Scientist: The target is a Roadblock/LAMTOR2 domain-containing protein from a Candidatus Manganitrophaceae bacterium, and the design is a 63-residue minibinder.

Target: MSQMNDACRKVLESVGNALACGVFDLERKQALEIVHVPEFSDVQQEMITRAIMNLFRGINAKLLANRAHEQIGKPVMKEKGFREIQMAFEENFYFSKTIKNGNAALILVTKENTNIGMAWVQLKSVIPIVEPLIP

Starting binder: DSAEALLRAIESVPALLERGEGATLEASAEDGEVRIDIRSRNPADGVVLRLRMIKESDLDDEN

Where does the binder sit?

Colleague: Its first helix lies against the target's helices and sheet, while its third strand pairs with the target strand running from Arg83 to Ala88. All structures and binding effects here are computed, not measured in a laboratory. Each variant is compared with the parent, the best design so far.

Scientist: What does L49Y do on the binder's third strand?

Colleague: Leu49 rests against target Phe89. Tyrosine is predicted to destabilize the complex, so leucine stays. No reliable pose emerges, but a larger ring with a polar tip may fit poorly there.

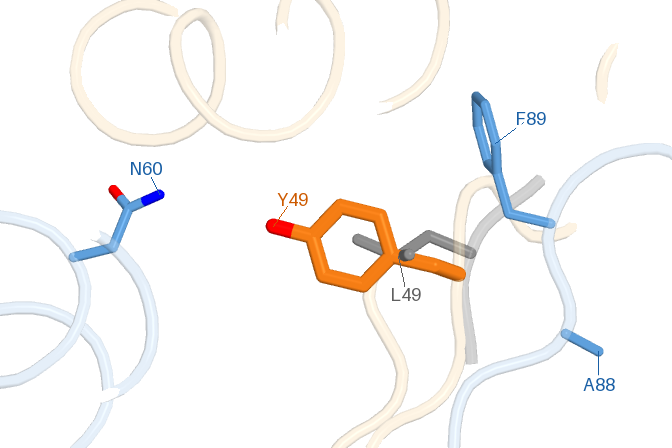
L49Y near target Asn60, Ala88 and Phe89, with the old side chain gray, the new one orange and target residues blue. Dashes in these pictures mark polar contacts in a single prediction; some don't hold up in repeat predictions, and the text doesn't count them.

Scientist: And A27T with I36L?

Colleague: Ala27, on the first strand, touches target Ala68, and Ile36, on the second, touches target Leu64. The pair comes out behind in the prediction and is dropped. Its placement is uncertain, and either change of shape could disturb the packing.

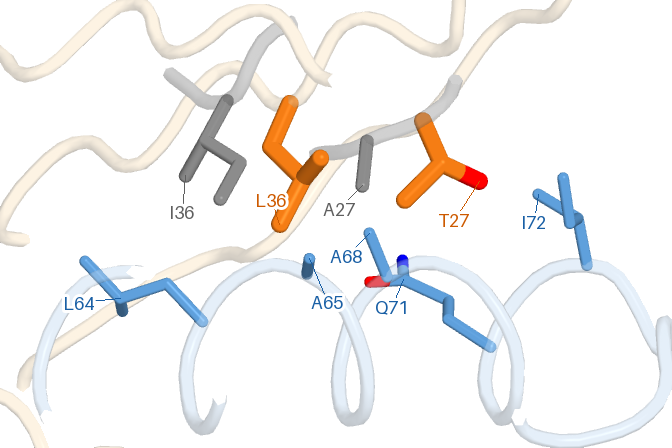
A27T and I36L laid onto the parent's pose, near target Leu64, Ala68 and Gln71.

Scientist: How about L25T on the first strand?

Colleague: The backbone of Leu25 hydrogen-bonds to target Gln71. The mutation is expected to reduce affinity and is not kept. Threonine could make the same bond, so leucine's nonpolar bulk may matter, though there is no dependable structure to check.

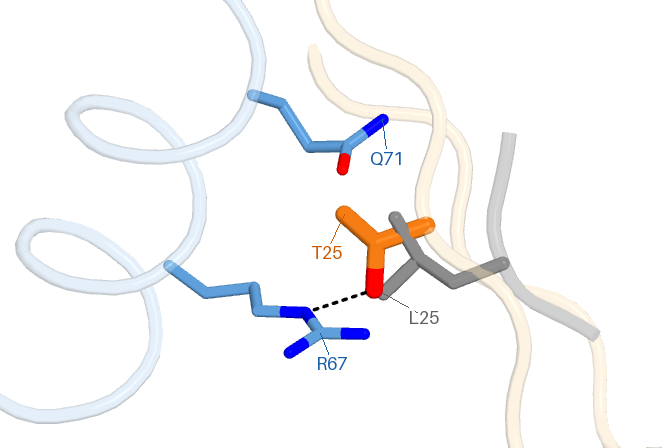
L25T beside target Arg67 and Gln71.

Scientist: What if I36E puts a charge on the second strand?

Colleague: That replaces the isoleucine against target Leu64. It is predicted to be neutral, and the parent stays. Glu36 finds no lasting partner, and the binder shifts, losing contacts with target Ala88 and Phe89 while gaining packing on target Phe40 and a salt bridge from its Arg8 to target Glu90. These changes may offset each other.

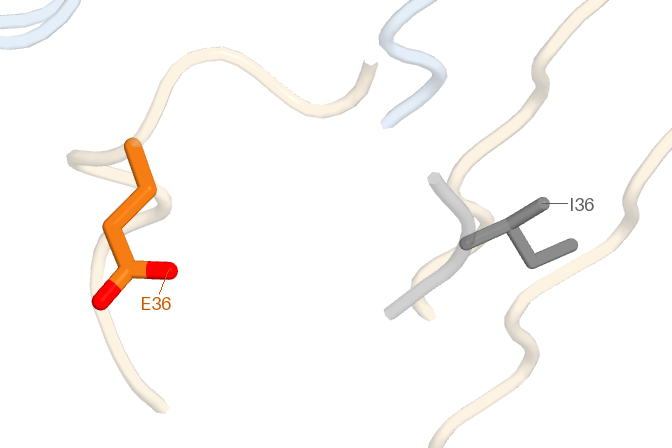
I36E, with the parent laid onto the new pose and no target residue near enough to draw.

Scientist: What happens with V47L on the third strand?

Colleague: Val47 has no consistent contact with the target. Leucine is predicted to stabilize the complex, and this variant becomes the parent. Leu47 reaches target Phe89 in place of binder Leu49, probably helped by its extra length. The strand pairing also slides, so binder Val48 bonds to target Ala88 and binder Arg50 to target Gln86.

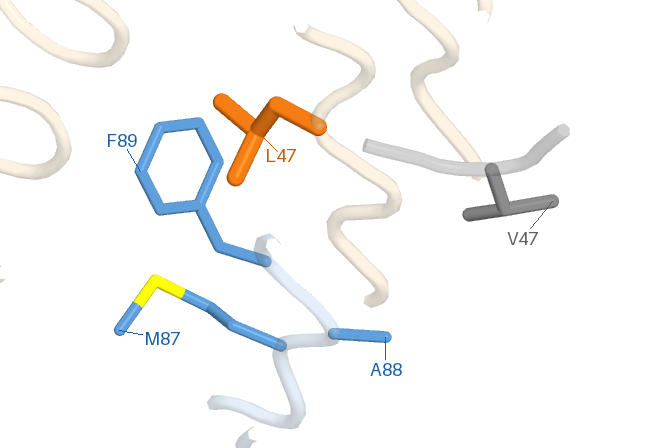
V47L near target Met87, Ala88 and Phe89, with the old binder laid onto the new pose.

Scientist: And L51K, further along that strand?

Colleague: Leu51 sits against target Phe82 and Ile85. Lysine is predicted to be strongly deleterious, so it is discarded. The binder has no convincing placement, plausibly because burying a charge among those nonpolar side chains is costly.

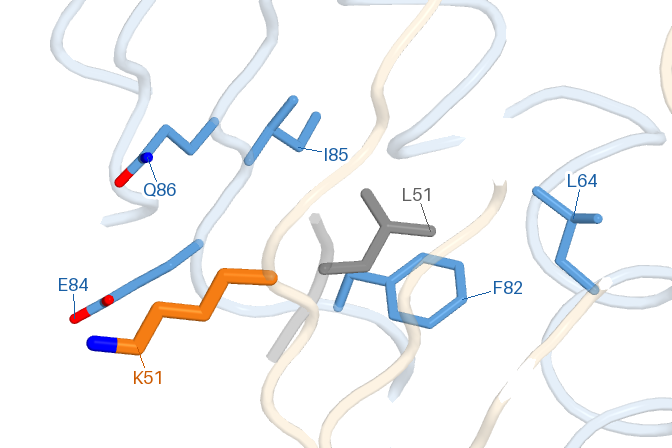
L51K laid onto the parent's pose, near target Leu64, Phe82 and Ile85.

Scientist: What about V34S on the second strand?

Colleague: Val34 only grazes target Ile72. The variant comes out behind in the prediction, and valine remains. Ser34 touches target Val76, but binder Leu59 and Glu62 lose their hold on target Lys80. Serine favors strands less than valine does, so it may loosen the binder's sheet.

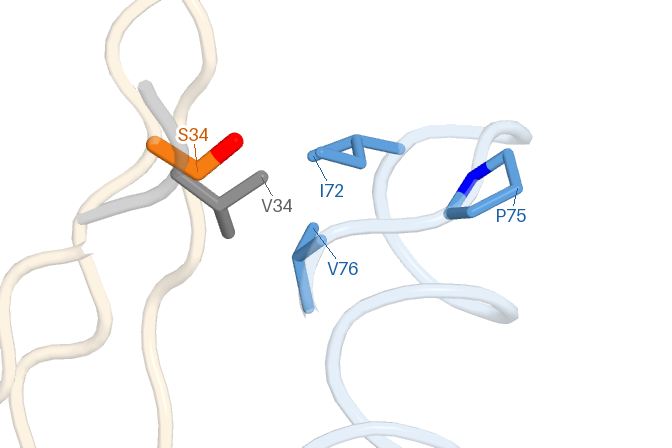
V34S near target Ile72, Pro75 and Val76.

Scientist: How does A3I fare in the first helix?

Colleague: Ala3 lies against target Gln44 and Met47. Isoleucine is expected to reduce affinity, so alanine stays. Ile3 keeps both contacts and adds target Ile48, yet the packing and salt bridge at target Lys80 disappear again. Extra bulk here may cost contacts elsewhere.

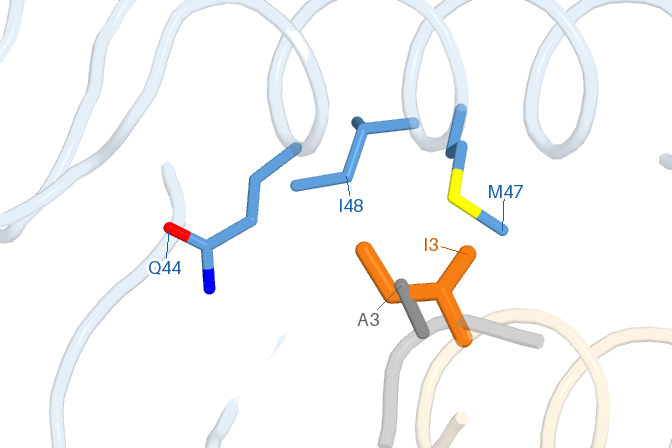
A3I against target Gln44, Met47 and Ile48.

Scientist: Back on the third strand, what does R50N do?

Colleague: Arg50 pairs through its backbone with target Gln86. Asparagine is expected to enhance affinity greatly, making this the new parent. Asn50 pairs with target Ala88, restoring the starting alignment of the strands. Binder Leu47 and Leu49 now both touch target Phe89, and Leu47 also meets target Glu90. Since the bond uses backbone atoms, the side chain probably acts indirectly, by favoring this arrangement.

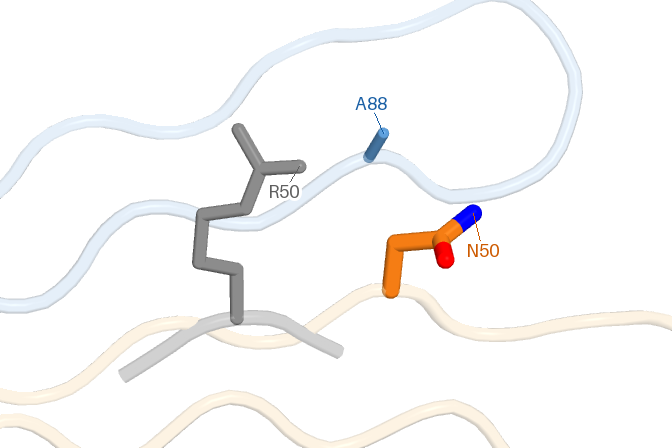
R50N beside target Ala88, with the old binder laid onto the new pose.

Scientist: And L51W next door?

Colleague: In this parent, Leu51 nestles against target Leu55 and Met87. Tryptophan comes out far behind in the prediction and is rejected. No trustworthy pose results. Together with the lysine variant, this suggests a space that needs both nonpolar character and moderate size.

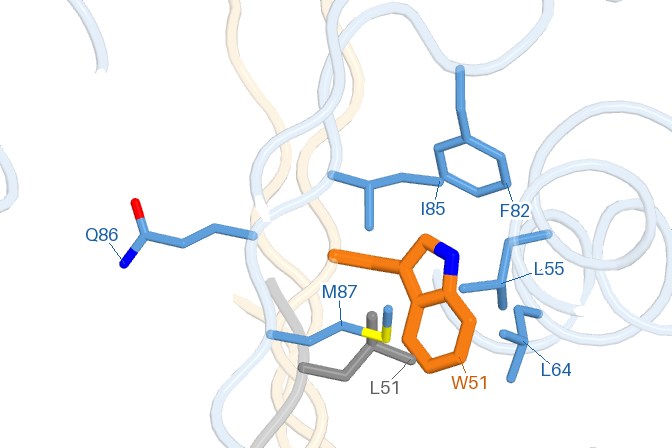
L51W laid onto the parent's pose, among target Leu55, Phe82, Ile85 and Met87.

Scientist: What about V48H together with N50F?

Colleague: Val48 brushes target Ala88, Phe89 and Glu90, while Asn50 pairs with Ala88. The combination is predicted to destabilize the complex severely, and the parent stands. The strand slips back, with His48 bonding to target Ala88 and Phe50 to target Gln86, and binder Leu49 leaves target Phe89. That slip may explain the loss, but it cannot be assigned to either mutation alone.

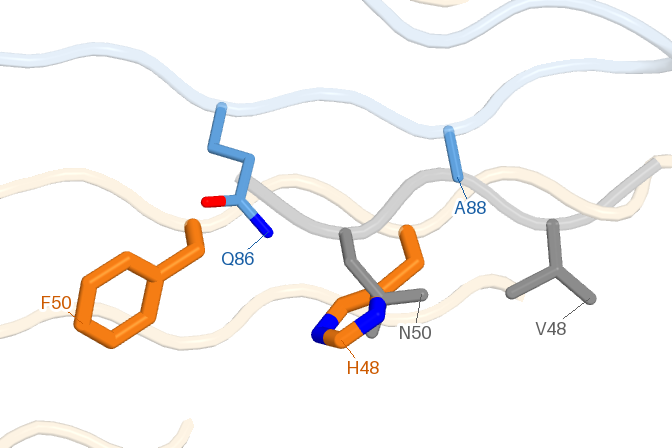
V48H and N50F near target Gln86 and Ala88, with the parent laid onto the new pose.

Scientist: How does L17K turn out in the first helix?

Colleague: Leu17 makes a backbone hydrogen bond to target Arg67. Lysine is expected to reduce affinity sharply, so leucine is retained. The pose is unresolved, though a positive charge near that arginine could be repelled.

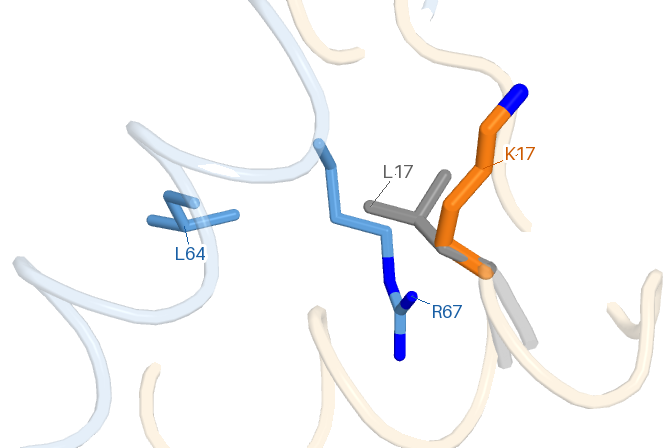
L17K near target Leu64 and Arg67.

Scientist: And I10V combined with K55S?

Colleague: Ile10, in the first helix, touches target Ala51, Leu55 and Met87. Lys55, on the third strand, contacts target Ala65 and Phe82 and hydrogen-bonds to target His69. The pair is predicted to be beneficial, and both enter the parent. Val10 meets target Ala51, Asn54 and Leu55, while Ser55 keeps target Phe82. Binder Ala3 and Leu6 gain target Ile48 and Ala51, respectively. Smaller side chains may let the helix settle better, although neither mutation is tested alone.

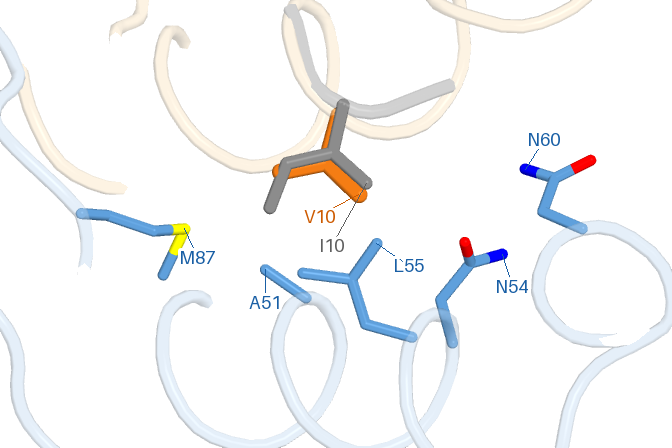
I10V among target Ala51, Asn54, Leu55 and Met87.

Scientist: What does S57D do in the loop after the third strand?

Colleague: Ser57 has no persistent target partner. Aspartate is predicted to be highly deleterious and is not adopted. Asp57 has no partner either, and the only addition is a hydrogen bond from binder Ser2 to target Glu90. The contacts do not explain this result.

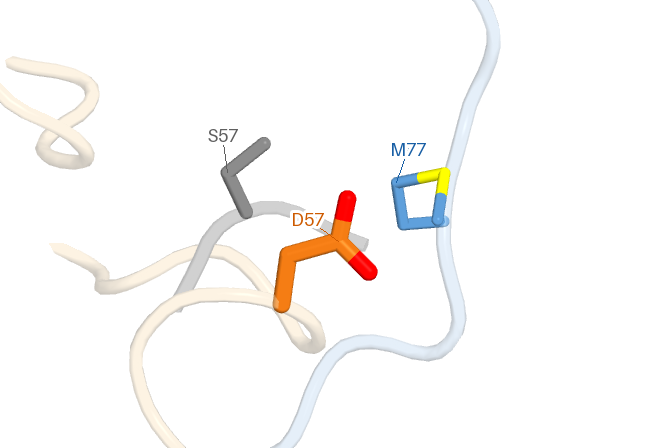
S57D near target Met77, with the parent laid onto the new pose.

Scientist: How about A29E with E56P?

Colleague: Ala29, on the first strand, lightly touches target Ile72, and Glu56, on the third, skims target Lys80, Gly81 and Arg83. The variant comes out about level in the prediction, leaving the parent unchanged. Glu29 forms a salt bridge with target Lys74 and Pro56 leans on target Arg83, while binder Ala3 loses target Ile48. The salt bridge may only repay the cost of taking its charges away from water.

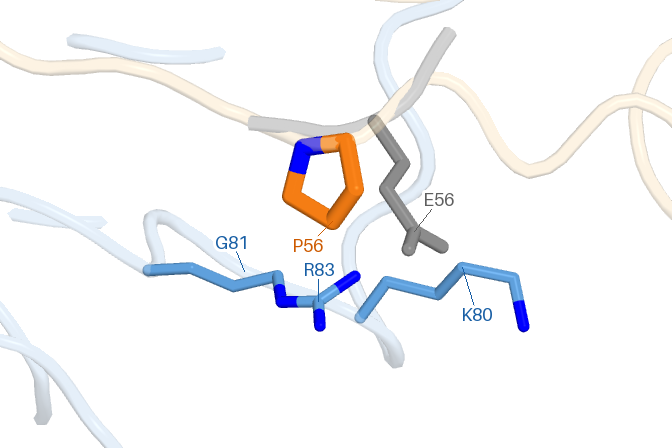
E56P near target Lys80, Gly81 and Arg83.

Scientist: What if S57D comes with D45N?

Colleague: Asp45 and Ser57 are both loop residues without regular target contacts. This pair comes out far behind in the prediction and is set aside. Asn45 just reaches target Phe89 and Asp57 touches target Lys80, but binder Val48 replaces Asn50 opposite target Ala88, and binder Leu49 loses Phe89. The slip may contribute, although S57D alone has a large predicted cost without it.

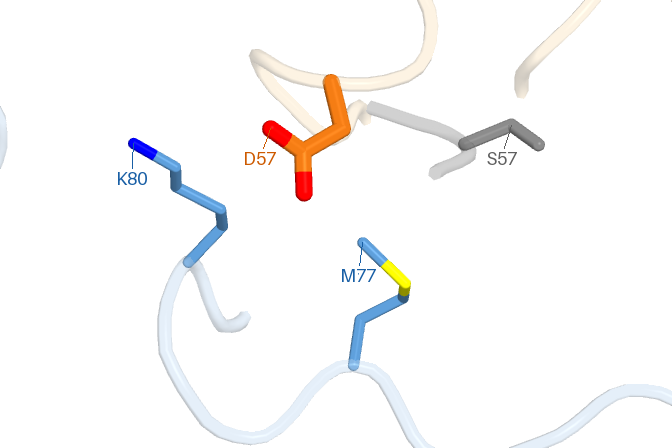
S57D near target Met77 and Lys80, with the parent laid onto the new pose.

Scientist: And S57D with I54P?

Colleague: Ser57 has no fixed partner, whereas Ile54, on the third strand, makes backbone hydrogen bonds with target Arg83 and Glu84. The variant is predicted to destabilize the complex and is not carried forward. In a shifted pose, Asp57 forms a salt bridge with target Lys74, and Pro54 touches target Arg83 without those backbone bonds. Proline lacks an amide hydrogen, which probably disrupts the pairing, though its effect is mixed with that of S57D.

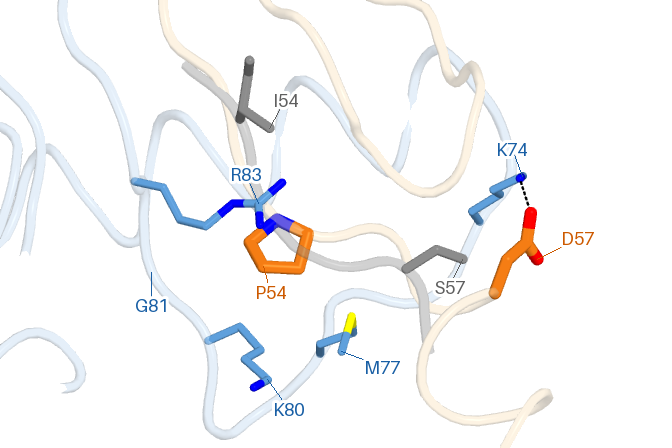
I54P and S57D near target Lys74, Lys80 and Arg83, with the parent laid onto the new pose.

Scientist: Which design is best overall?

Colleague: The one carrying I10V, V47L, R50N and K55S. It comes out far ahead of the start in the prediction, with a confidently modelled interface.

Final binder: DSAEALLRAVESVPALLERGEGATLEASAEDGEVRIDIRSRNPADGLVLNLRMISESDLDDEN

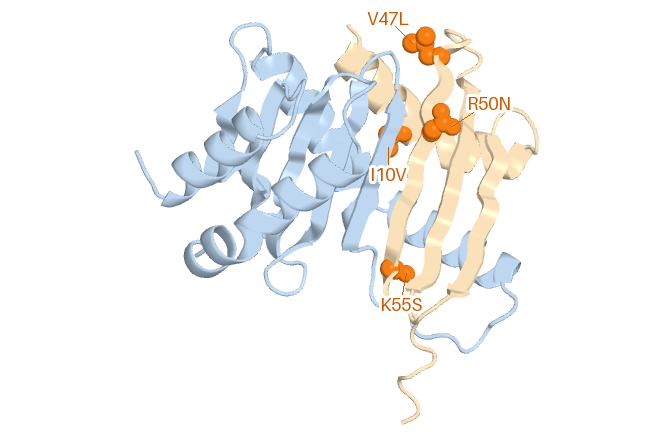
The final complex, with the target pale blue, the binder pale orange and side chains that differ from the start as orange spheres.

Scientist: So what does this target want from a binder?

Colleague: The predictions favor a third strand in one particular alignment, with binder Asn50 paired to target Ala88, Arg52 to target Gln86, and Ile54 to target Arg83 and Glu84. They favor leucines at binder positions 47 and 49 around target Phe89, and another at 51 against target Leu55 and Met87. In the binder's helix, they favor a small Ala3 and nonpolar Leu6 and Val10, the last tested only alongside Ser55. Binder Leu17 and Leu25 are worth keeping near target Arg67, as is Val34 near target Ile72.

They disfavor lysine at binder positions 17 and 51, large aromatics at 49 and 51, small polar residues at 25 and 34, and aspartate at 57. An added contact or salt bridge does not by itself bring a predicted gain, so judge each mutation by what happens to the strand pairing and the nonpolar packing around it.